# Editing an antibody Fv against a bacterial CYTH domain-containing protein

The target is a CYTH domain-containing protein from bacteria.

Target sequence: MREIEIKAHVTDGATIRVALARQGVVLSQPVTQHDVVWGAPGVDGGNDNTSPWLRIRSEKKGEDERHIFTLKRSVTNQLDSIEHETGIDDPEQMVNIINELGYVLYSDLTKTRQKAQIGDIEICLDTVEGLGDFIEAEKLVADDAEYQPVIDELWALFDEIGVSRDKEVTDGYDVLMNKRLGKE

Starting Fv, numbered sequentially along each chain: VH: EVQLVESGGGLVQPGRSLRLSCTASGFMFFLFRMDWVRQAPGKGLEWVAEIEKESHDYHTEYAESVKGRFTISRDDSKSIVYLQMNSLRTEDTALYYCTRGDWPIVLKPDNHNMKVWGKGTTVTVSS VL: DIQMTQSPSSVSASVGDRVTITCRASQSVSSKLNWYQQKPGKAPKLLIYKASTLQSGVPSRFSGSGSGTDFTLTISSLQPEDFASYFCQQGDSLPLTFGGGTKVEME

Predicted starting complex, target first:
Amino acid sequence: MREIEIKAHVTDGATIRVALARQGVVLSQPVTQHDVVWGAPGVDGGNDNTSPWLRIRSEKKGEDERHIFTLKRSVTNQLDSIEHETGIDDPEQMVNIINELGYVLYSDLTKTRQKAQIGDIEICLDTVEGLGDFIEAEKLVADDAEYQPVIDELWALFDEIGVSRDKEVTDGYDVLMNKRLGKE
Amino acid sequence: EVQLVESGGGLVQPGRSLRLSCTASGFMFFLFRMDWVRQAPGKGLEWVAEIEKESHDYHTEYAESVKGRFTISRDDSKSIVYLQMNSLRTEDTALYYCTRGDWPIVLKPDNHNMKVWGKGTTVTVSS
Amino acid sequence: DIQMTQSPSSVSASVGDRVTITCRASQSVSSKLNWYQQKPGKAPKLLIYKASTLQSGVPSRFSGSGSGTDFTLTISSLQPEDFASYFCQQGDSLPLTFGGGTKVEME
């Protein structure tokens, strides 16, 4: 299975929320995620598909708080990634472990996310601290599915809810944050 | 071991300046907002200033009693927080603590606590 | 500014006593209240955060309760090492503000 997604800036979240409601869409409870990501030594500024990425995610949903450690490794250009996760009690001690492994900080980013499902398309509404508001749509497809028809379908949905393609964003949030901070 | 070590205190005359430093070790300094808290002799605790991390543009806030006279800053490459204190007054006489909060889960307004404290550095302002 | 009124200003107590300290905020701070212990010549030490959550390594004889504007720190059976000053602090909004302190002294 392959994930195909699109992303756009949001300037009027209230209008988008009204449009989603008219389609009978229910947004999830907001979840706030603080993500700190490390890469292997010598991977600064470049993508290395052979080395894992490490992440500490701290989540808040209402008053519930938890910390998750994730190892993510790309296997090949044809595969998404291998991902292993576990809950952790002590994020500061996990930082000490990661540093002892010689990993180097890549990003520090916080977002608040609400999810919705429209058919087989997942919508995410994000408020990303320091970057603003975004909307994502994604669809799981067969590995051999044609790319362009899926992209056209996702943009057709965005058009229906008032998201213009001239607001398209092709970078991930950590890349956007690093560009904002003058690091790329 | 997580540590904060303040320095730069001393005896100064009113109207003069002093720069405090706080050296951090044992944690990833750049992930945390940092605060200064002071305690006058025999008195309670008073929050003085805060500086945010880089991803929040190093935003600063000050207690009204010091605004315009004090400047908080940080150097993430050296893991140091500074407090530049100008136009010092006798009521600025205090033990100055550098503090760090808990692991950041969410942004403001979160429960703002001071989990890590230095030993403090004494500033005495008298003629 | 959120004013924090702490009472009593001092209490004389004996080992084994139950000690109750109260803290009142001038406006709601929800559960964003912290308690600190300070021994003479030492920096404050965080005891309780989010009104009722014990900091790691703090003995279970310490407990906190309350929300909104009224908060309580309780020491269920005072020990010799508990003679100290105690401060509440609201963490809801800047400027951060502390209560005036409560000195717990040996009777």
């Amino acid at each position: 299975m392959r994930e195909i997604e699109i992303k756009a800036h949001v300037t009027d979240g209230a209008t988008i929320r009204v449009a989603l409601a008219r389609q009978g869409v229910v947004l999830s409870q907001p979840v706030t995620q603080h993500d700190v990501v490390w890469g292997a030594p010598g991977v600064d500024g470049g993508n290395d598909n052979t080395s894992p990425w490490l992440r500490i995610r701290s989540e808040k949903k209402g008053e519930d708080e938890r910390h998750i450690f994730t190892l993510k490794r790309s296997v090949t250009n044809q595969l998404d990634s291998i991902e292993h996760e576990t809950g952790i009690d002590d994020p500061e001690q996990m930082v000490n472990i990661i540093n002892e492994l010689g990993y180097v900080l890549y990003s520090d980013l916080t977002k608040t996310r609400q999810k919705a499902q429209i058919g087989d398309i997942e919508i995410c509404l994000d408020t990303v601290e320091g970057l603003g508001d975004f909307i994502e749509a994604e669809k799981l497809v067969a590995d051999d599915a044609e790319y362009q028809p899926v992209i056209d379908e996702l943009w057709a949905l965005f058009d229906e809810i008032g998201v213009s393609r001239d607001k398209e964003v092709t970078d991930g949030y950590d890349v956007l944050m690093n560009k904002r901070l003058g690091k790329e | 071991e997580v540590q904060l070590v303040e320095s730069g205190g001393g005896l100064v005359q009113p109207g003069r300046s002093l720069r405090l430093s706080c050296t951090a070790s044992g944690f990833m300094f750049f992930l945390f907002r940092m605060d200064w808290v002071r305690q006058a002799p025999g008195k309670g605790l008073e929050w003085v200033a805060e500086i945010e991390k880089e991803s929040h543009d190093y935003h600063t806030e000050y207690a009204e009693s010091v605004k315009g006279r004090f400047t908080i800053s940080r150097d993430d490459s050296k893991s140091i927080v500074y407090l530049q204190m100008n136009s010092l007054r006798t009521e600025d006489t205090a033990l100055y603590y550098c503090t760090r909060g808990d692991w950041p889960i969410v942004l403001k307004p979160d429960n703002h606590n001071m989990k890590v404290w230095g030993k403090g550095t004494t500033v005495t302002v008298s003629s | 500014d959120i004013q924090m009124t702490q009472s009593p200003s001092s209490v004389s107590a004996s080992v084994g006593d139950r000690v109750t300290i109260t803290c009142r905020a001038s406006q709601s701070v929800s559960s964003k209240l912290n308690w600190y212990q300070q021994k003479p010549g030492k920096a404050p030490k965080l005891l309780i955060y989010k009104a009722s959550t014990l900091q790691s390594g703090v003995p279970s004889r310490f407990s906190g309760s309350g929300s909104g504007t009224d908060f309580t720190l309780t020491i269920s059976s005072l020990q010799p090492e508990d003679f100290a000053s105690y401060f509440c602090q609201q963490g809801d909004s800047l400027p951060l503000t502390f209560g005036g302190g409560t000195k717990v002294e040996m009777e």

All the structures and outcomes here are computed predictions, and none has been checked at the bench.

## 1. VH R100->Y

Grafting VH R100->Y onto the parent sequence, the best design so far, is predicted to loosen its grip on the target. R100 sits in CDR-H3 and forms a salt bridge with target E92, on a helix. Tyrosine can donate a hydrogen bond, but it has no positive charge to offer a glutamate, which is the likely problem. The mutant cannot be placed reliably on the target, so the tyrosine's own contacts are unknown. We keep arginine.

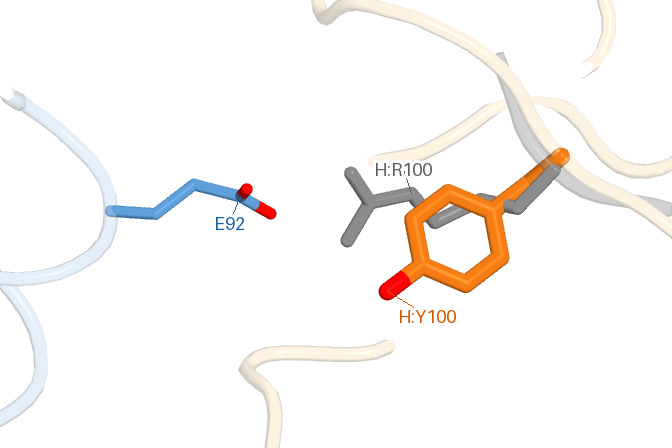
VH R100->Y near target E92, with the mutant superimposed on the parent pose, the old side chain in gray, the new one in orange and the target in blue. Dashes in these pictures mark polar contacts in a single prediction; some don't hold up in repeat predictions, and the text doesn't count them.

## 2. VH W103->F

Here's the takeaway for VH W103->F: predicted binding deteriorates. This CDR-H3 tryptophan lies against target H34, V36, P91 and V95, spanning strand and helix, and hydrogen-bonds to target S58. Phenylalanine is still aromatic, but it is smaller and lacks the indole NH. With no dependable model of the mutant complex, we can only infer that it covers less of this surface and gives up the hydrogen bond. W103 stays.

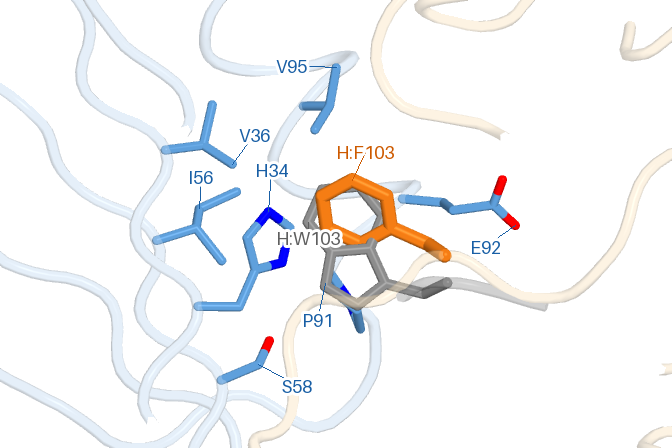
VH W103->F, overlaid on the parent pose, among target H34, V36, S58, P91 and V95.

## 3. VH S55->R

With VH S55->R, the binder is expected to bind the target less avidly. In the parent, this CDR-H2 serine only grazes target D108, M177 and R180. You might imagine an arginine pairing with that aspartate, but the mutant's binding position is too uncertain to tell. Plausibly the long side chain is crowded here, or its charge sits badly near target R180 and VH K53, which already pairs with target D108. We keep serine.

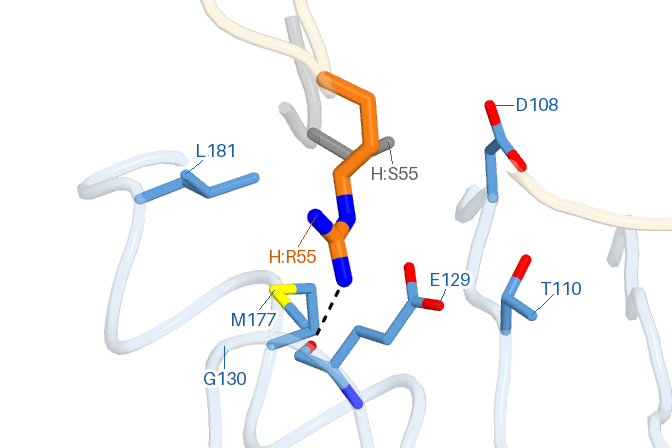
VH S55->R with target D108, T110, E129, M177 and L181.

## 4. VH P104->T

Here's my read on the prediction for VH P104->T: probably a loss in affinity. P104, in CDR-H3, rests against target H34 and shares a backbone hydrogen bond with it. Proline's ring restricts the backbone, so it may hold this stretch of loop in a shape that suits the target strand. Threonine would relax that restraint, though there is no trustworthy mutant pose to confirm it. The edit is dropped.

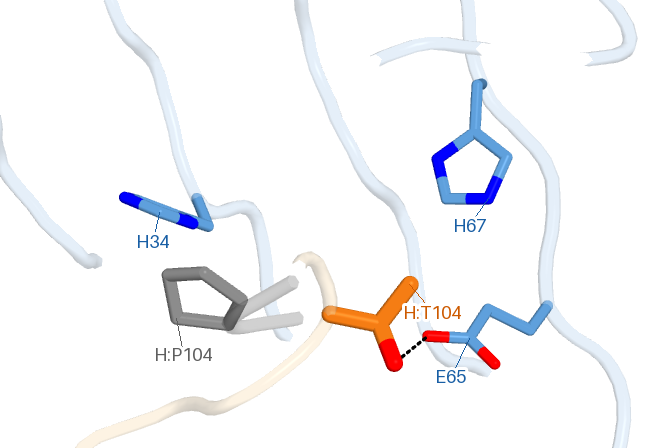
VH P104->T beside target H34, E65 and H67.

## 5. VH I105->F

Putting VH I105->F into the parent sequence weakens its modelled hold on the target. The isoleucine, next along CDR-H3, nestles against the target strand residues S58, E65 and H67. This is a fairly polar surface, and a larger, rigid, nonpolar ring may be hard to accommodate there. That remains an inference, because the mutant's placement is unresolved. I105 stays.

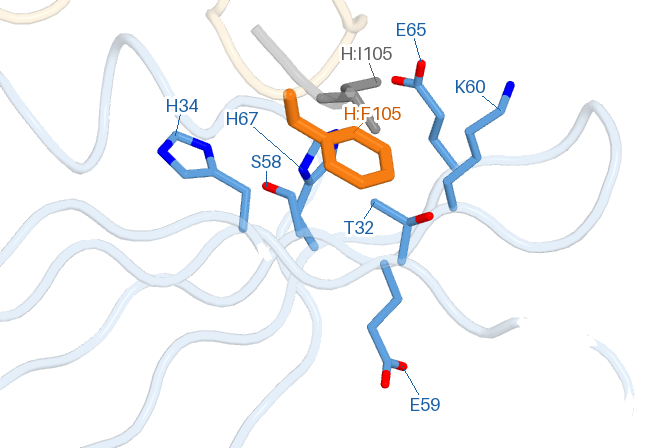
VH I105->F with target H34, S58, K60, E65 and H67.

## 6. VH W103->Y

The takeaway for VH W103->Y is that computed binding gets worse. Unlike phenylalanine, tyrosine has a hydrogen-bond donor that could in principle serve target S58, yet it too yields no reliable complex. Its hydroxyl points differently from the indole NH, and its ring offers less surface to target H34, V36, P91 and V95. Together, the two mutants suggest that tryptophan's size and geometry matter beyond aromaticity alone, and we retain it.

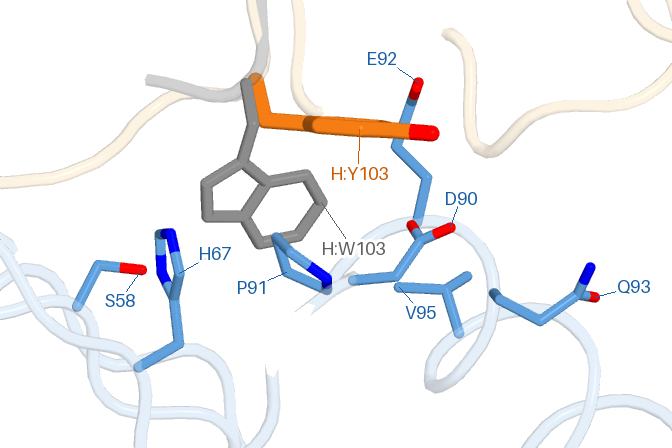
VH W103->Y, overlaid on the parent pose, near target S58, H67, P91, E92 and V95.

## 7. VH R100->H

With VH R100->H, the prediction is that the binder may well bind less avidly. Histidine is shorter than arginine and mostly uncharged at neutral pH, making it a poor salt-bridge partner for target E92. Where it would actually sit is uncertain. Since tyrosine also fares worse here, the simplest reading is that this position needs a positive charge with some reach. R100 stays.

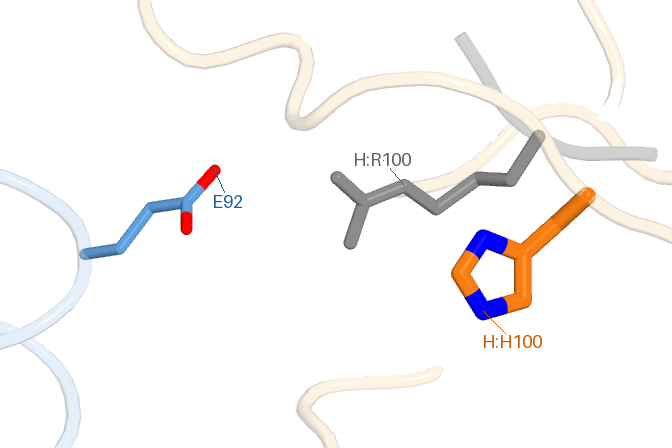
VH R100->H and target E92.

## 8. VH I105->H

My read on VH I105->H: probably no real difference in predicted affinity. Isoleucine contacts target S58, E65 and H67, whereas histidine concentrates on E65, lying against it and hydrogen-bonding to it. The neighbouring VH V106 gains packing with target S58 and E59, plus a backbone hydrogen bond to E65. In exchange, VH P104 loses its backbone hydrogen bond to target H34, and VL K50 loses its salt bridge to target E65.

The gains and losses appear to cancel. Compared with phenylalanine, a smaller ring that can hydrogen-bond seems better tolerated on this polar patch. The parent sequence keeps isoleucine.

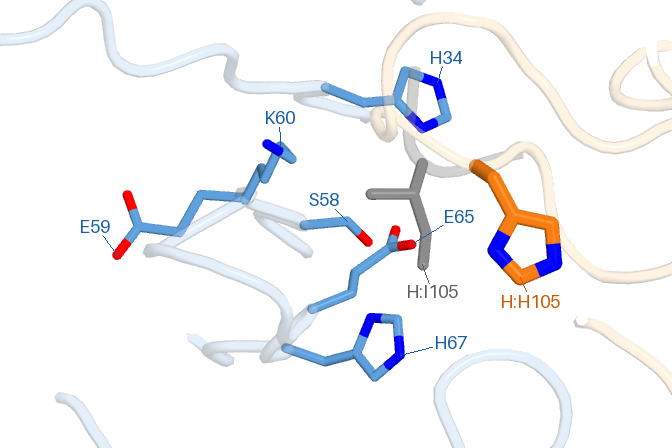
VH I105->H among target H34, S58, E59, E65 and H67.

## 9. VH P109->D

Grafting VH P109->D onto the parent sequence improves its predicted grip on the target. This CDR-H3 proline has no consistent target contact, while the aspartate just brushes target K60. Elsewhere, VH M28 picks up packing with target N99, and VH K53 with target D108.

A negative charge near a lysine may help, or removing proline may let the loop settle differently. So light a contact cannot explain the gain with any certainty. D109 is carried forward into the new parent sequence.

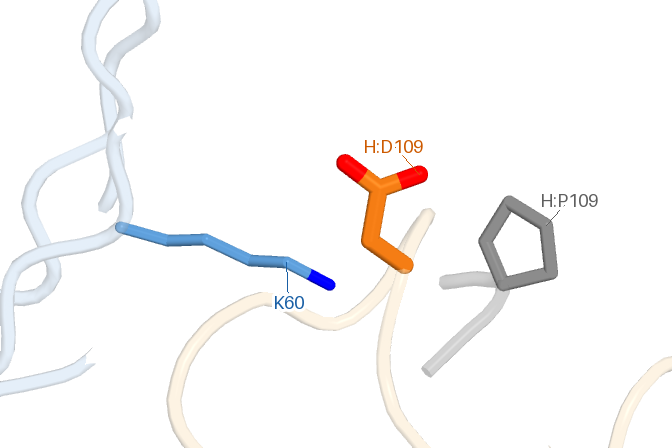
VH P109->D near target K60, with the unedited binder superimposed on the mutant's pose.

## 10. VH P104->L

For VH P104->L, the takeaway is that modelled binding declines. The parent's proline still has its packing and backbone hydrogen bond with target H34, whereas the leucine mutant finds no convincing position on the target. A polar and a hydrophobic replacement have now both done worse, which points to proline's compact shape or backbone restraint as the useful property. We keep P104, along with D109.

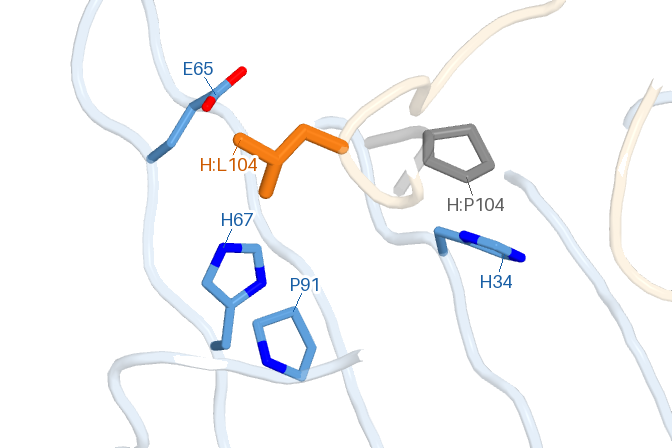
VH P104->L with target H34, E65, H67 and P91.

## 11. VH V106->S

With VH V106->S, the binder is predicted to bind the target far more avidly. The CDR-H3 valine leans on target T32 and K60, while serine makes only glancing contact with target T32, T110 and E129. Next door, VH I105 gains a backbone hydrogen bond to target T110 and loses its packing with H67. Farther off, VH F32 meets target E92 and VH E54 meets target L181, as they also do in the starting design. Packing is lost between VH L31 and target L105, and between VH K53 and target D108.

Serine's own contacts do not account for so large a gain. Perhaps a small polar residue, free of valine's branching, lets the loop lie more comfortably against these polar target residues. Always look at an edit's neighbours as well as the edit itself. S106 joins D109 in the parent sequence.

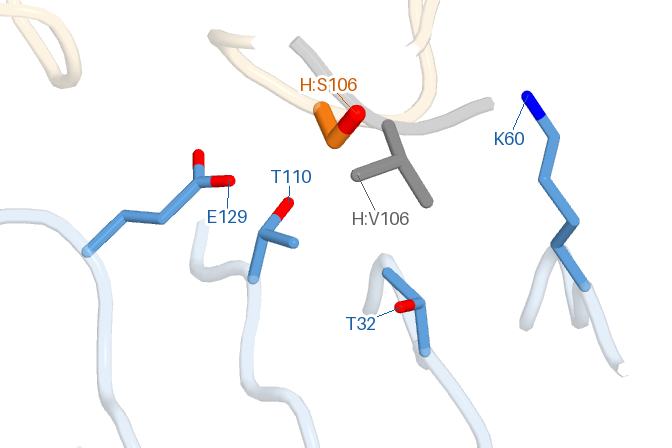
VH V106->S among target T32, K60, T110 and E129.

## 12. VH F30->Q

Here's my read on VH F30->Q: probably a gain in computed affinity. In CDR-H1, phenylalanine presses against target L105, which glutamine only skims. However, VH M28 and L31 both gain packing with that same leucine. Removing the bulky ring may give these neighbours better access, while glutamine is comfortable facing water. Q30 is carried forward with S106 and D109.

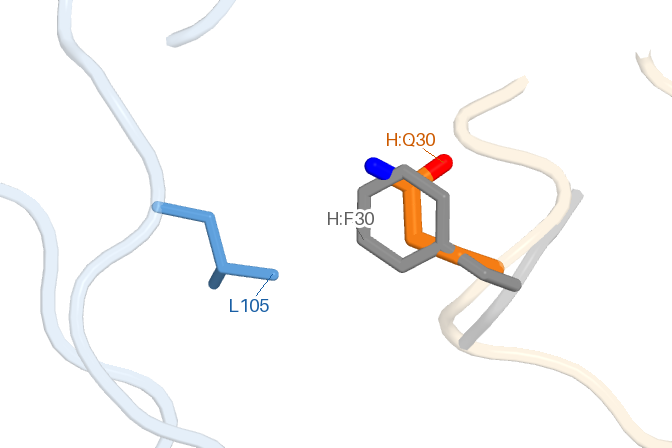
VH F30->Q beside target L105.

## 13. VL L94->Y

Adding VL L94->Y to the parent sequence leaves its predicted grip essentially unchanged. Neither leucine nor tyrosine makes a lasting target contact from this CDR-L3 position, and no contacts change elsewhere. The added ring and hydroxyl seem to have nothing on the target to engage. The edit is not kept.

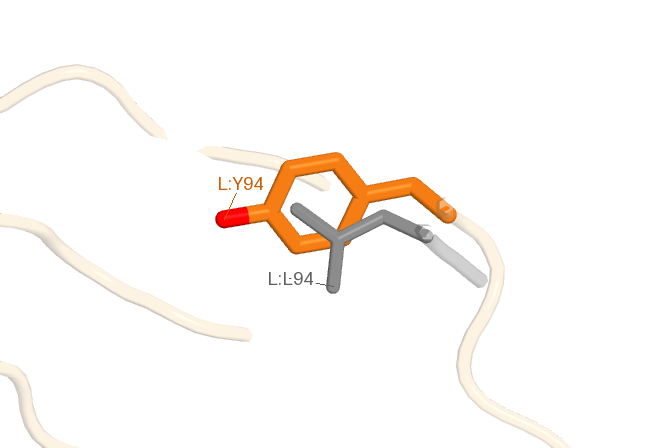
VL L94->Y, with no target residue near enough to show.

## 14. VH L31->F

Here's the takeaway for VH L31->F: binding is expected to deteriorate. This CDR-H1 leucine fits against target V36, V95, L105 and D108. Phenylalanine keeps those partners and adds target W38, while VH M28 trades its packing with target L105 for N99.

Touching more residues does not guarantee a better fit. The ring may crowd a largely hydrophobic patch that leucine and methionine already share well, though the contacts alone do not settle the cause. L31 stays.

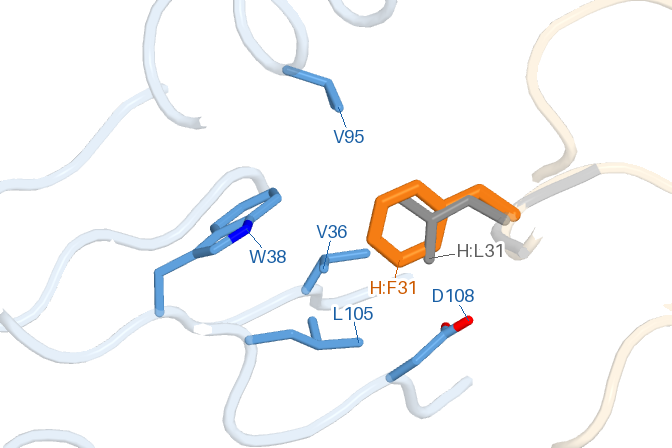
VH L31->F among target V36, W38, V95, L105 and D108.

## The resulting design

The best design overall carries VH F30->Q/V106->S/P109->D, with VL unchanged. It is predicted to bind far better than the starting Fv, and its interface is modelled with confidence.

Final sequence: VH: EVQLVESGGGLVQPGRSLRLSCTASGFMFQLFRMDWVRQAPGKGLEWVAEIEKESHDYHTEYAESVKGRFTISRDDSKSIVYLQMNSLRTEDTALYYCTRGDWPISLKDDNHNMKVWGKGTTVTVSS VL: DIQMTQSPSSVSASVGDRVTITCRASQSVSSKLNWYQQKPGKAPKLLIYKASTLQSGVPSRFSGSGSGTDFTLTISSLQPEDFASYFCQQGDSLPLTFGGGTKVEME

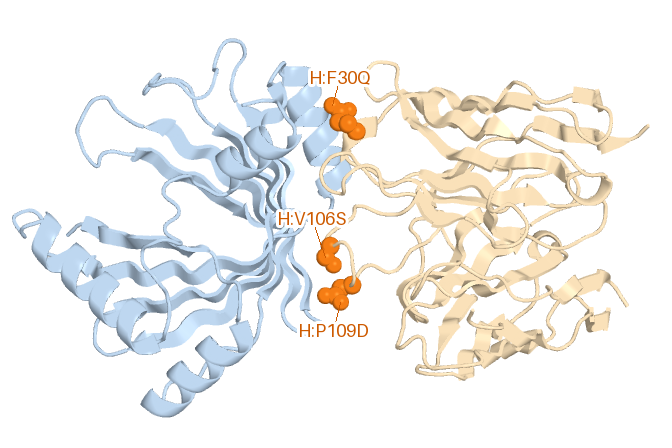
The whole final complex, with the target in pale blue, the binder in pale orange and the side chains that differ from the start as orange spheres.

## What this target wants from a binder

The predictions favor a CDR-H3 built around tryptophan at VH 103, covering target H34, V36, P91 and V95 and hydrogen-bonding to S58, followed by proline at VH 104 beside target H34. Isoleucine and histidine do about equally well at VH 105. Further along, they favor a small polar serine at VH 106 and an aspartate at VH 109, which in the final model has a backbone hydrogen bond to target K60.

They also favor arginine at VH 100, paired with target E92. The final model has further salt bridges from VH K115 to target E92, VH K53 to target D108, VH E54 to target K183, VH D57 to target R180 and VL K50 to target E65, although no mutant tests these individually. In CDR-H1, the favored arrangement has VH M28 and L31 sharing the hydrophobic patch of target V36, W38, V95 and L105, with a polar glutamine alongside at VH 30.

On these predictions, avoid smaller aromatics at VH 103, losing the charge at VH 100 or the proline at VH 104, arginine at VH 55, and phenylalanine at VH 30, 31 or 105.